The target is the YdeA protein from Klebsiella: MELQLDDGHYTIREAAYVIRLDGTTCLQLTDAGGIRRIKEGDPLQVASWYQACFDAGLPVTVQVNESRD

The starting binder is a nanobody: EVQLVESGGGVVQPGRSLRLSCAASGFTISTSSMHWVRQAPGKGLEWIGNIIIFGFTDYNPSLKSLVTISRDDSTNTLYLQMNSLRAEDTAIYYCARARYRFDGSGAKPIITSWGKGTLVTVSS

Here is the predicted structure of the unmutated complex.
Amino acid sequence: MELQLDDGHYTIREAAYVIRLDGTTCLQLTDAGGIRRIKEGDPLQVASWYQACFDAGLPVTVQVNESRD
Amino acid sequence: EVQLVESGGGVVQPGRSLRLSCAASGFTISTSSMHWVRQAPGKGLEWIGNIIIFGFTDYNPSLKSLVTISRDDSTNTLYLQMNSLRAEDTAIYYCARARYRFDGSGAKPIITSWGKGTLVTVSS
């Protein structure tokens, strides 16, 4: 999946909905080179981004209790 | 084949509540972007709200206090609860399925399937 991000244009191979230990959420995107990128947003924004990834047929996962490091 | 079938419409008195149903087949509602849209006589389409993956909802600000969208994943059914109905709520109510796409500034829904609609008439 081709995506325009803040710092460039990337080929995205997979996405993860991440639920952190403090209850916040983010979208993790992994590009073709294996580099992970984080998109921060309010919960509805993150869910809508995940929905777009899912609808595009991208491999998607849910990760819970993720550390904020 | 994707199908969306609305039900629960009819004639109701002002001030009453009504729950509409949308039975979905050919896809899984729990992982889809599902929308309610209405069209009053002589007017354009008015977006009511949606429910997306993980159960997040969003609503037309003008209707937010009067409506609630929910779903039952075990029956693959979408619901619209409407309260304190008024004459101006008379409309054909549609459920719709959308796909979200990135458009450079964010993720936006594109409606891909429509139900045939169910008529709600609010009349004393």
């Amino acid at each position: 999946m081709e995506l325009q991000l803040d710092d460039g244009h990337y080929t995205i191979r997979e996405a993860a909905y991440v639920i952190r230990l403090d209850g916040t959420t983010c979208l993790q995107l992994t590009d073709a080179g294996g580099i992970r990128r984080i998109k921060e947003g309010d919960p509805l924004q993150v869910a809508s981004w995940y929905q777009a990834c899912f609808d595009a047929g991208l491999p998607v996962t849910v990760q819970v209790n993720e550390s904020r490091d | 084949e994707v199908q969306l079938v609305e039900s629960g419409g009819g004639v109701v008195q002002p001030g009453r509540s009504l729950r509409l149903s949308c039975a979905a087949s050919g896809f899984t509602i729990s992982t889809s972007s599902m929308h309610w849209v209405r069209q009053a006589p002589g007017k354009g389409l008015e977006w009511i709200g949606n429910i997306i993956i993980f159960g997040f909802t969003d609503y037309n600000p003008s209707l937010k206090s009067l409506v609630t969208i929910s779903r039952d994943d075990s029956t693959n059914t979408l619901y619209l609860q409407m309260n304190s109905l008024r004459a101006e709520d008379t409309a054909i109510y549609y459920c719709a399925r959308a796909r979200y796409r990135f458009d450079g500034s964010g993720a936006k829904p594109i409606i891909t399937s429509w139900g045939k609609g169910t008529l709600v008439t609010v009349s004393s």

All structures and binding outcomes here are computed, not measured.

## Round 1

Applied to this binder, S105→P is predicted to benefit binding. The CDR3 serine at 105 (numbering is sequential along each chain) has no stable partner, whereas the proline makes a backbone hydrogen bond to target K39. Proline restricts the backbone and may hold the loop in a suitable shape. Binder A107 loses its packing against target S48, but the mutation is carried forward.

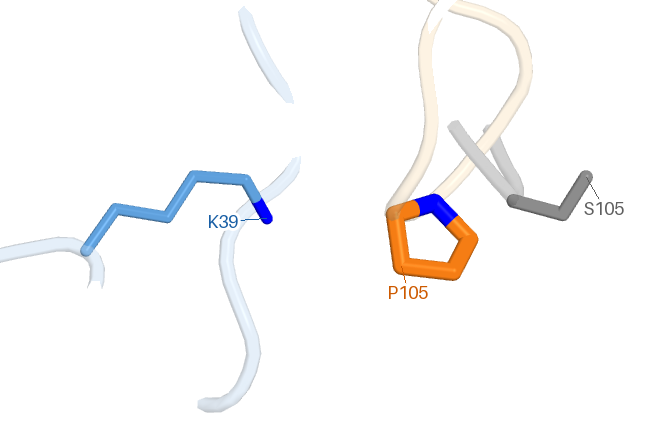
S105→P beside target K39, with the old side chain gray, the new one orange and the target residue blue. Throughout, dashed lines are the polar contacts of just the one model drawn; a bond that most other predictions lack is treated as absent in the text.

## Round 2

Applied to the best design so far, I52→D + I53→F is predicted to strongly disfavor binding. In CDR2, I52 rests on target A47 and S48, and I53 on target Y50 and Q51. The variant cannot be placed reliably. A charge against this helix may be costly, though the bulkier phenylalanine could also contribute.

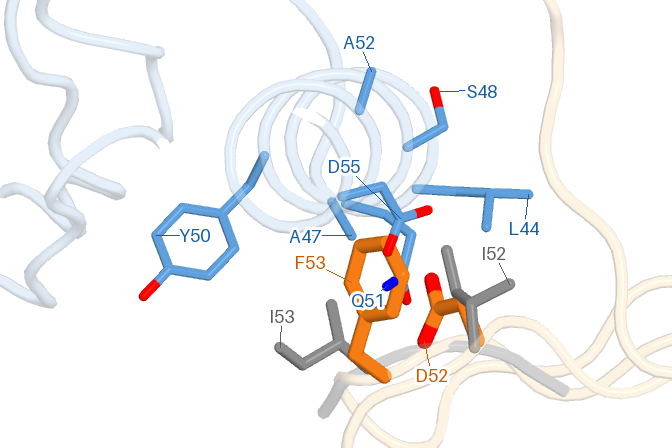
I52→D + I53→F laid onto the earlier design's pose, near target A47, S48, Y50 and Q51.

## Round 3

Given S32→I + I52→E, the variant is expected to fall far short of the best design so far. S32, in CDR1, only grazes target Q51, while I52 again trades its nonpolar side chain for an acid. No dependable arrangement emerges, so crowding and buried charge are only possible explanations.

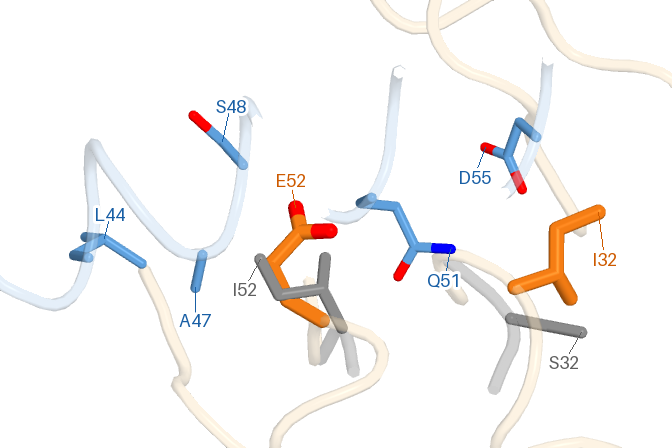
S32→I + I52→E overlaid on the earlier pose, near target A47, S48 and Q51.

## Round 4

The takeaway for S33→L + I52→Y is that predicted binding deteriorates sharply. Neither mutation adds charge, but both add bulk, one beside target Q51 and the other over target A47 and S48. Space may be short here, although the modelled complex is too uncertain to show it.

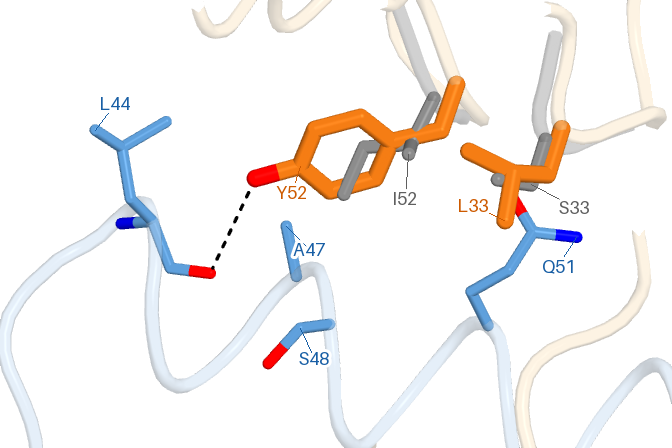
S33→L + I52→Y with target A47, S48 and Q51.

## Round 5

For S33→I + I52→V, computed binding drops far below the best design so far. Again there is no trustworthy placement. Valine is just one carbon smaller than isoleucine, which casts suspicion on the enlarged residue 33 beside target Q51, but the two effects cannot be separated.

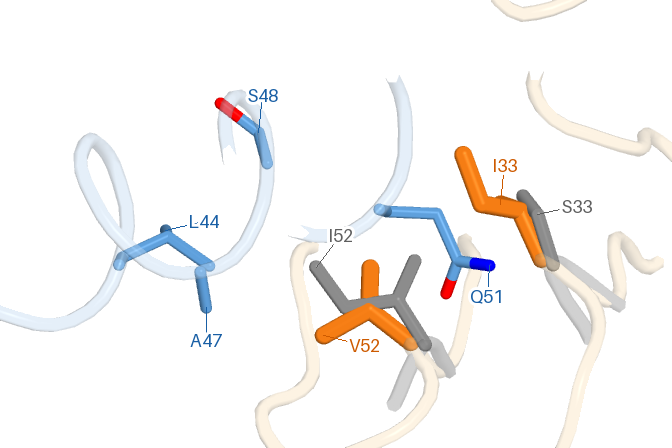
S33→I + I52→V laid onto the earlier pose, near target A47, S48 and Q51.

## Round 6

F54→L + G106→D is predicted to be beneficial for binding. The binder's new leucine covers the same target residues as its phenylalanine did, Y17, Y50 and V62, so this hydrophobic patch apparently needs no aromatic partner. D106 brushes target W49, as the glycine did, and now also Q45. Binder F56 gains packing against target Y17, while I52 loses target S48. Either mutation could supply the gain, and both are kept.

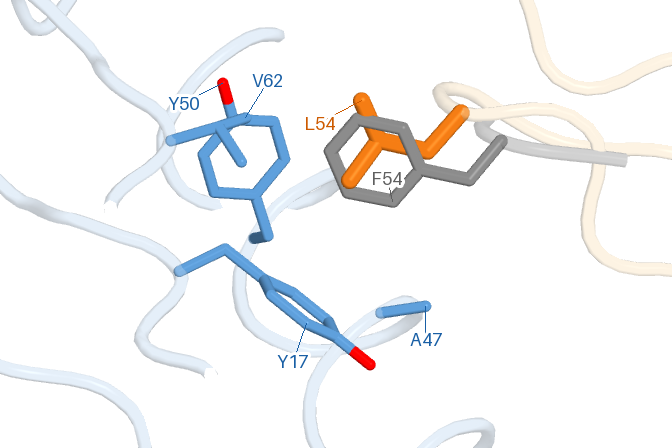
Binder F54→L among target Y17, A47, Y50 and V62.

## Round 7

In the prediction, I52→Q + A98→I heavily disfavors binding. Where I52 sits against target A47, the polar glutamine only skims A47 and Q51. Binder residue 98 gives up its faint contact with target D55, and T31 loses its backbone hydrogen bond to target Q51, suggesting a looser fit along the helix.

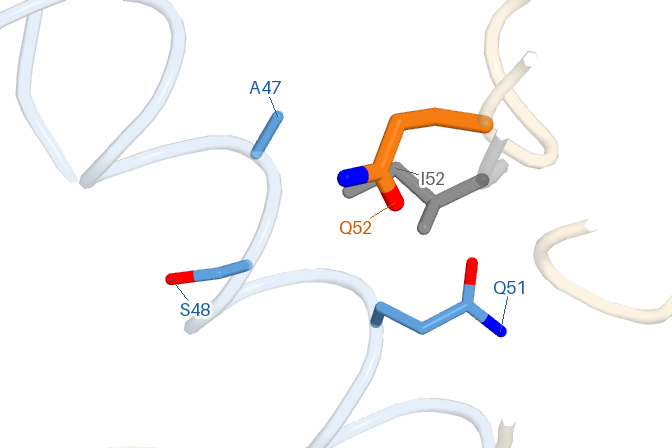
I52→Q beside target A47, S48 and Q51.

## Round 8

With R101→L + F102→Y + P105→W, the variant is expected to trail the best design so far by a wide margin. F102 nestles among target M1, L3, W49, A52 and C53, but tyrosine reaches only L3 and K39, perhaps because its hydroxyl suits that largely nonpolar pocket poorly. W105 lies along target Q4, L5 and D6 without the proline's bond to K39. Binder residue 101 also loses a light touch on target A52.

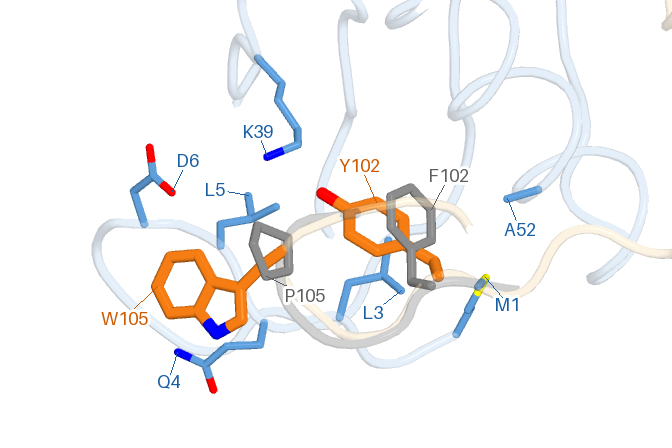
F102→Y + P105→W with target M1, L3, Q4, L5, D6, K39 and A52.

## Round 9

The upshot of T31→I + R99→I + F102→N is a steep fall in predicted binding. All the original residues have jobs: T31 hydrogen-bonds to target Q51 and leans on target F54, R99 bonds to the backbone of target D55, and F102 fills the pocket. The variant has no reliable pose. A small, polar asparagine is plausibly a poor substitute for the ring, but it may not act alone.

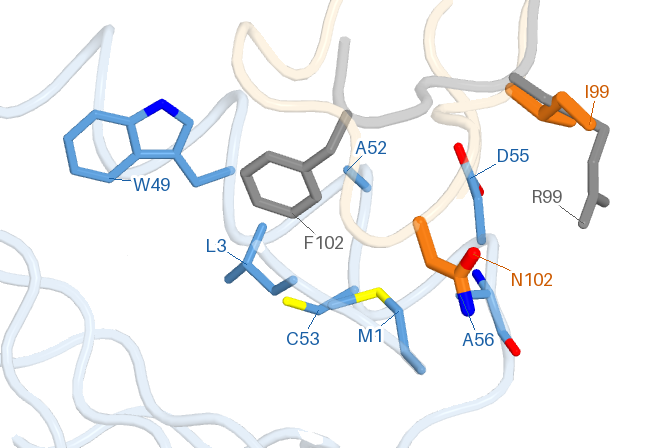
R99→I + F102→N overlaid on the earlier pose, near target L3, W49, A52 and D55.

## Round 10

Relative to the best design so far, modelled binding deteriorates with I52→M + I53→S + T57→W. M52 keeps target A47 and adds S48, while W57, like the threonine, hardly meets target L44. S53 adds a hydrogen bond to target Q51 but gives up the isoleucine's packing against target Y50, Q51 and F54, and binder L54 loses target V62. The new bond probably cannot repay the lost hydrophobic contact.

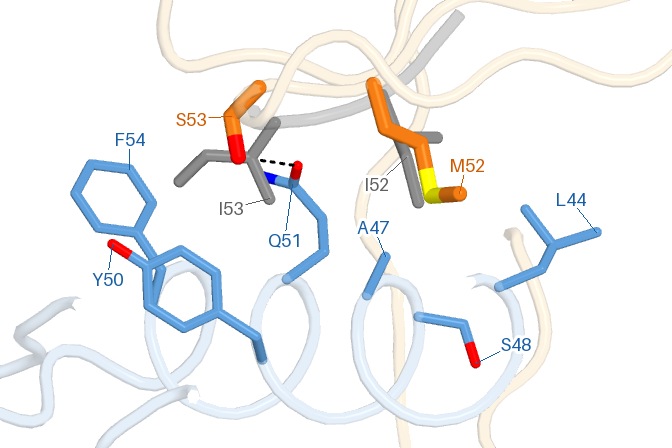
I52→M + I53→S with target A47, S48, Y50, Q51 and F54.

## Round 11

D58→L + F102→L is predicted to be highly detrimental to binding. Binder residue 58 lies against target L44 either way. L102 retains target W49 and A52 but misses M1, L3 and C53. This suggests that the pocket needs the size and shape of phenylalanine as well as its hydrophobicity, though a cost at 58 remains possible.

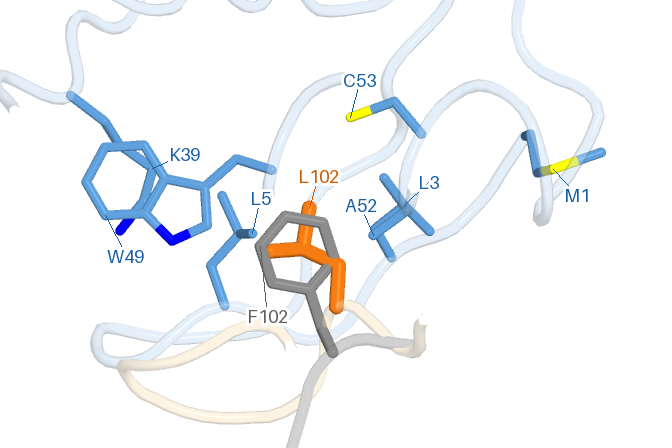
F102→L among target M1, L3, W49, A52 and C53.

## Round 12

Applied to the best design so far, G104→Q is computed to strongly disfavor binding. The glycine only brushes target L3 and Q4. Glutamine hydrogen-bonds to target K39, but P105 loses its own bond to that lysine, and F102 exchanges target M1 for L5. Glycine may permit a loop shape that glutamine disturbs, so a new hydrogen bond need not be a net gain.

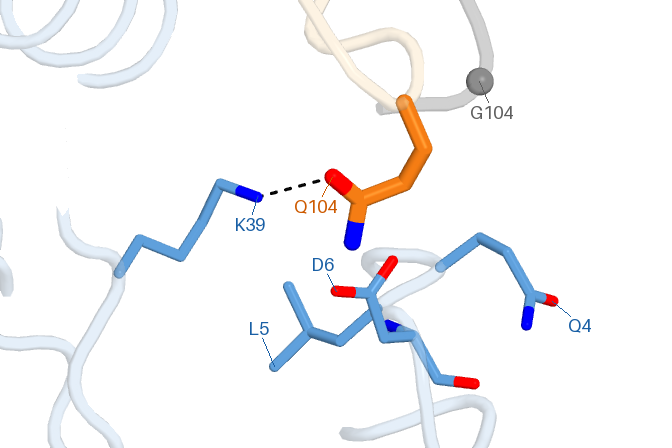
G104→Q beside target Q4, L5, D6 and K39.

## Round 13

Given S33→G + R99→K + I111→F, the variant is expected to surpass the best design so far. G33 still just grazes target Q51, K99 stays against target D55 without the arginine's hydrogen bond, and binder residue 111 has no lasting target contact before or after. Packing against target S48 passes from binder Y100 to I52. These contacts do not clearly explain the gain, and all three mutations are carried forward.

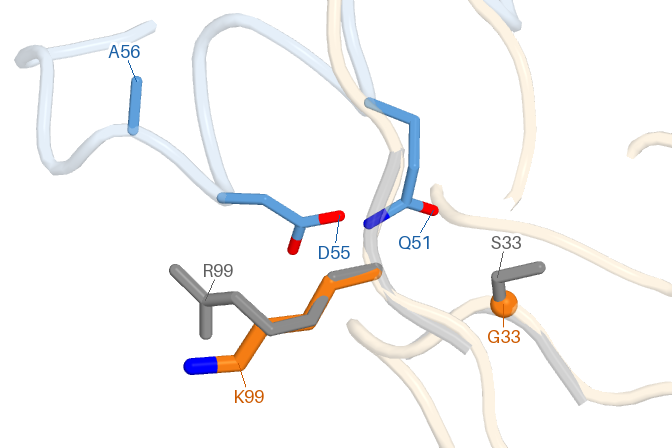
S33→G + R99→K with target Q51, D55 and A56.

## Round 14

The takeaway for G33→N + L54→F + A107→P is that predicted binding worsens greatly. Binder residues 33 and 54 keep their partners, and P107 adds target A52 to S48 and W49. Binder Y100 regains target S48, but I53 loses target F54 and F102 loses target C53. The extra bulk may nudge these neighbours out of place.

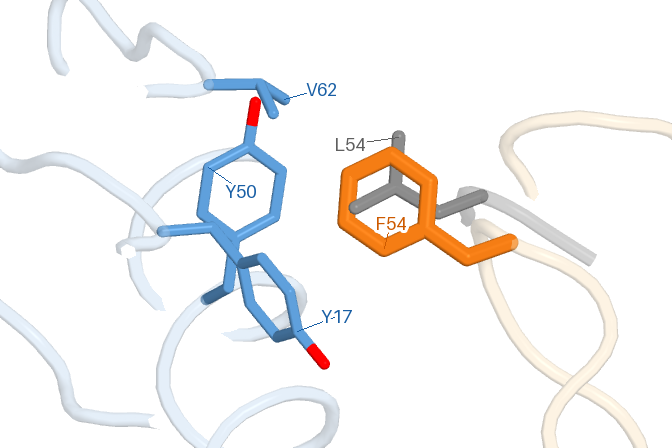
Binder L54→F among target Y17, Y50 and V62.

## Round 15

With F56→Y, computed binding stays about level with the best design so far. The ring still covers target Y17, P43, L44 and A47, and the tyrosine adds a hydrogen bond to Y17, while binder I52 loses target Q51. The new bond may merely replace one to water. The mutation is not kept.

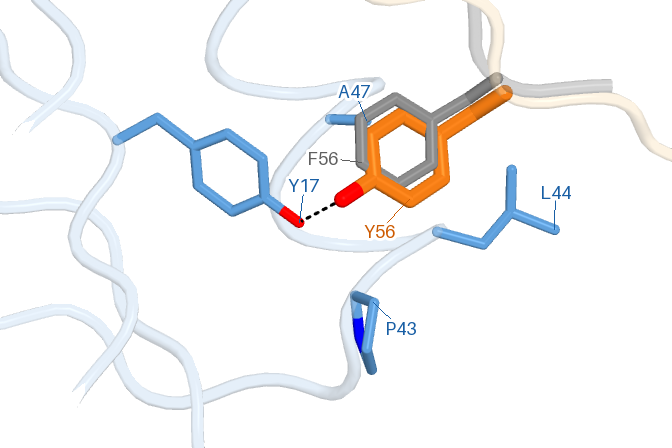
F56→Y with target Y17, P43, L44 and A47.

## Round 16

I52→H is predicted to be detrimental to binding. Histidine stays on target A47 and S48 and hydrogen-bonds to S48, but no longer presses against Q51. Although binder Y100 picks up target S48, T31 loses its bond to target Q51 and F56 comes away from target P43 and L44. This mutation isolates position 52, and suggests that isoleucine helps seat the residues around it.

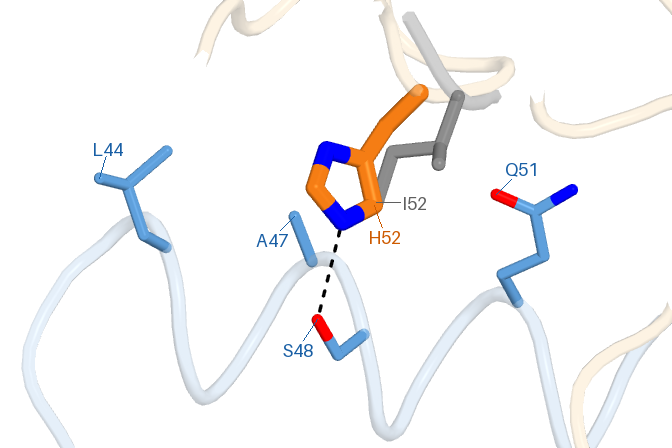
I52→H beside target L44, A47, S48 and Q51.

## Round 17

In the prediction, I52→R + D58→P severely disfavors binding. A long, charged side chain replaces the isoleucine on target A47, S48 and Q51, and proline constrains the backbone opposite target L44. Either could upset CDR2, but the variant's placement is too uncertain to tell.

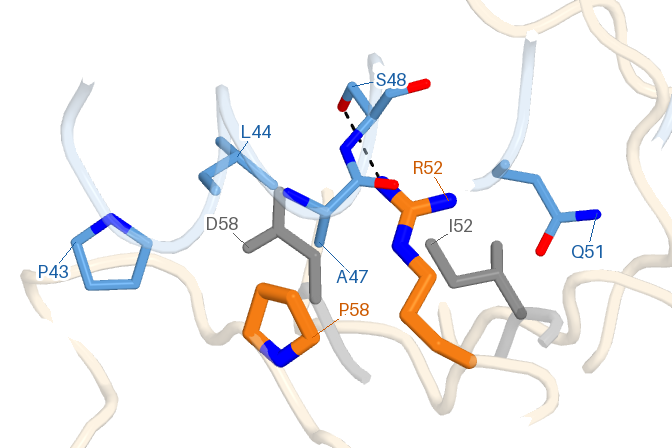
I52→R + D58→P with target L44, A47, S48 and Q51.

## Round 18

Given I53→R + L54→I, the variant is expected to fall far short of the best design so far. R53 keeps the backbone bond to target Q51 and the contact with target F54, but loses packing against Y50 and Q51. I54 swaps target V62 for A47, and binder I52 loses target S48. Both charge and altered branching may spoil the hydrophobic fit.

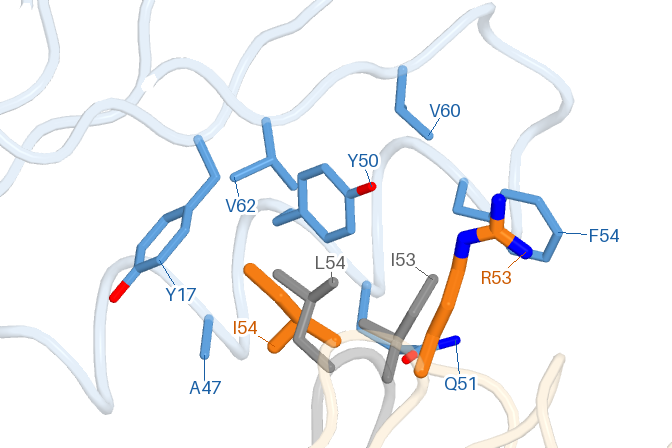
I53→R + L54→I with target Y17, A47, Y50, Q51, F54 and V62.

## The best design and its lessons

The best design overall comes from round 13 and is predicted, with a confident interface, to bind far better than the start. It carries S33→G + F54→L + R99→K + S105→P + G106→D + I111→F.

Its sequence is: EVQLVESGGGVVQPGRSLRLSCAASGFTISTSGMHWVRQAPGKGLEWIGNIIILGFTDYNPSLKSLVTISRDDSTNTLYLQMNSLRAEDTAIYYCARAKYRFDGPDAKPIFTSWGKGTLVTVSS

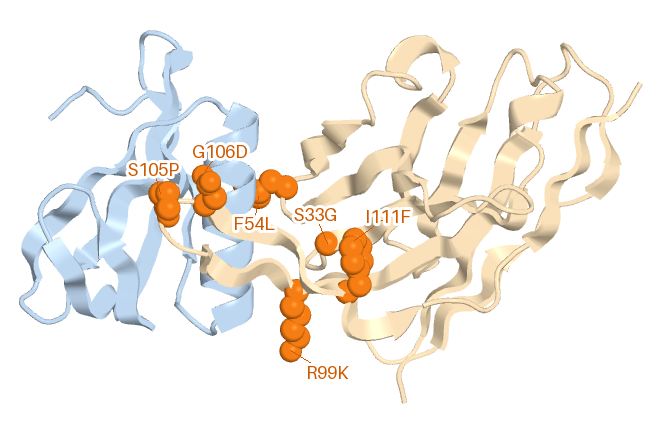
The final complex, with the target pale blue, the binder pale orange and the side chains that differ from the start as orange spheres.

The predictions favor closely fitting hydrophobic side chains along the target's helical face. In CDR2, that means I52 on target A47, S48 and Q51, I53 on target Y50, Q51 and F54, and L54 on target Y17, Y50 and V62, with phenylalanine or tyrosine at 56 over target P43 and L44. In CDR3, they favor F102 in the pocket around target W49, glycine at 104 and proline at 105. Backbone hydrogen bonds complete the fit, from binder T31 and I53 to target Q51, Y100 to target D55, and P105 to target K39.

The predictions argue against replacing binder I52 or F102, putting polar residues at 53 or enlarging 33, although most of that evidence comes from combined mutations. They also discourage gaining a side-chain hydrogen bond at the expense of existing packing or backbone bonds.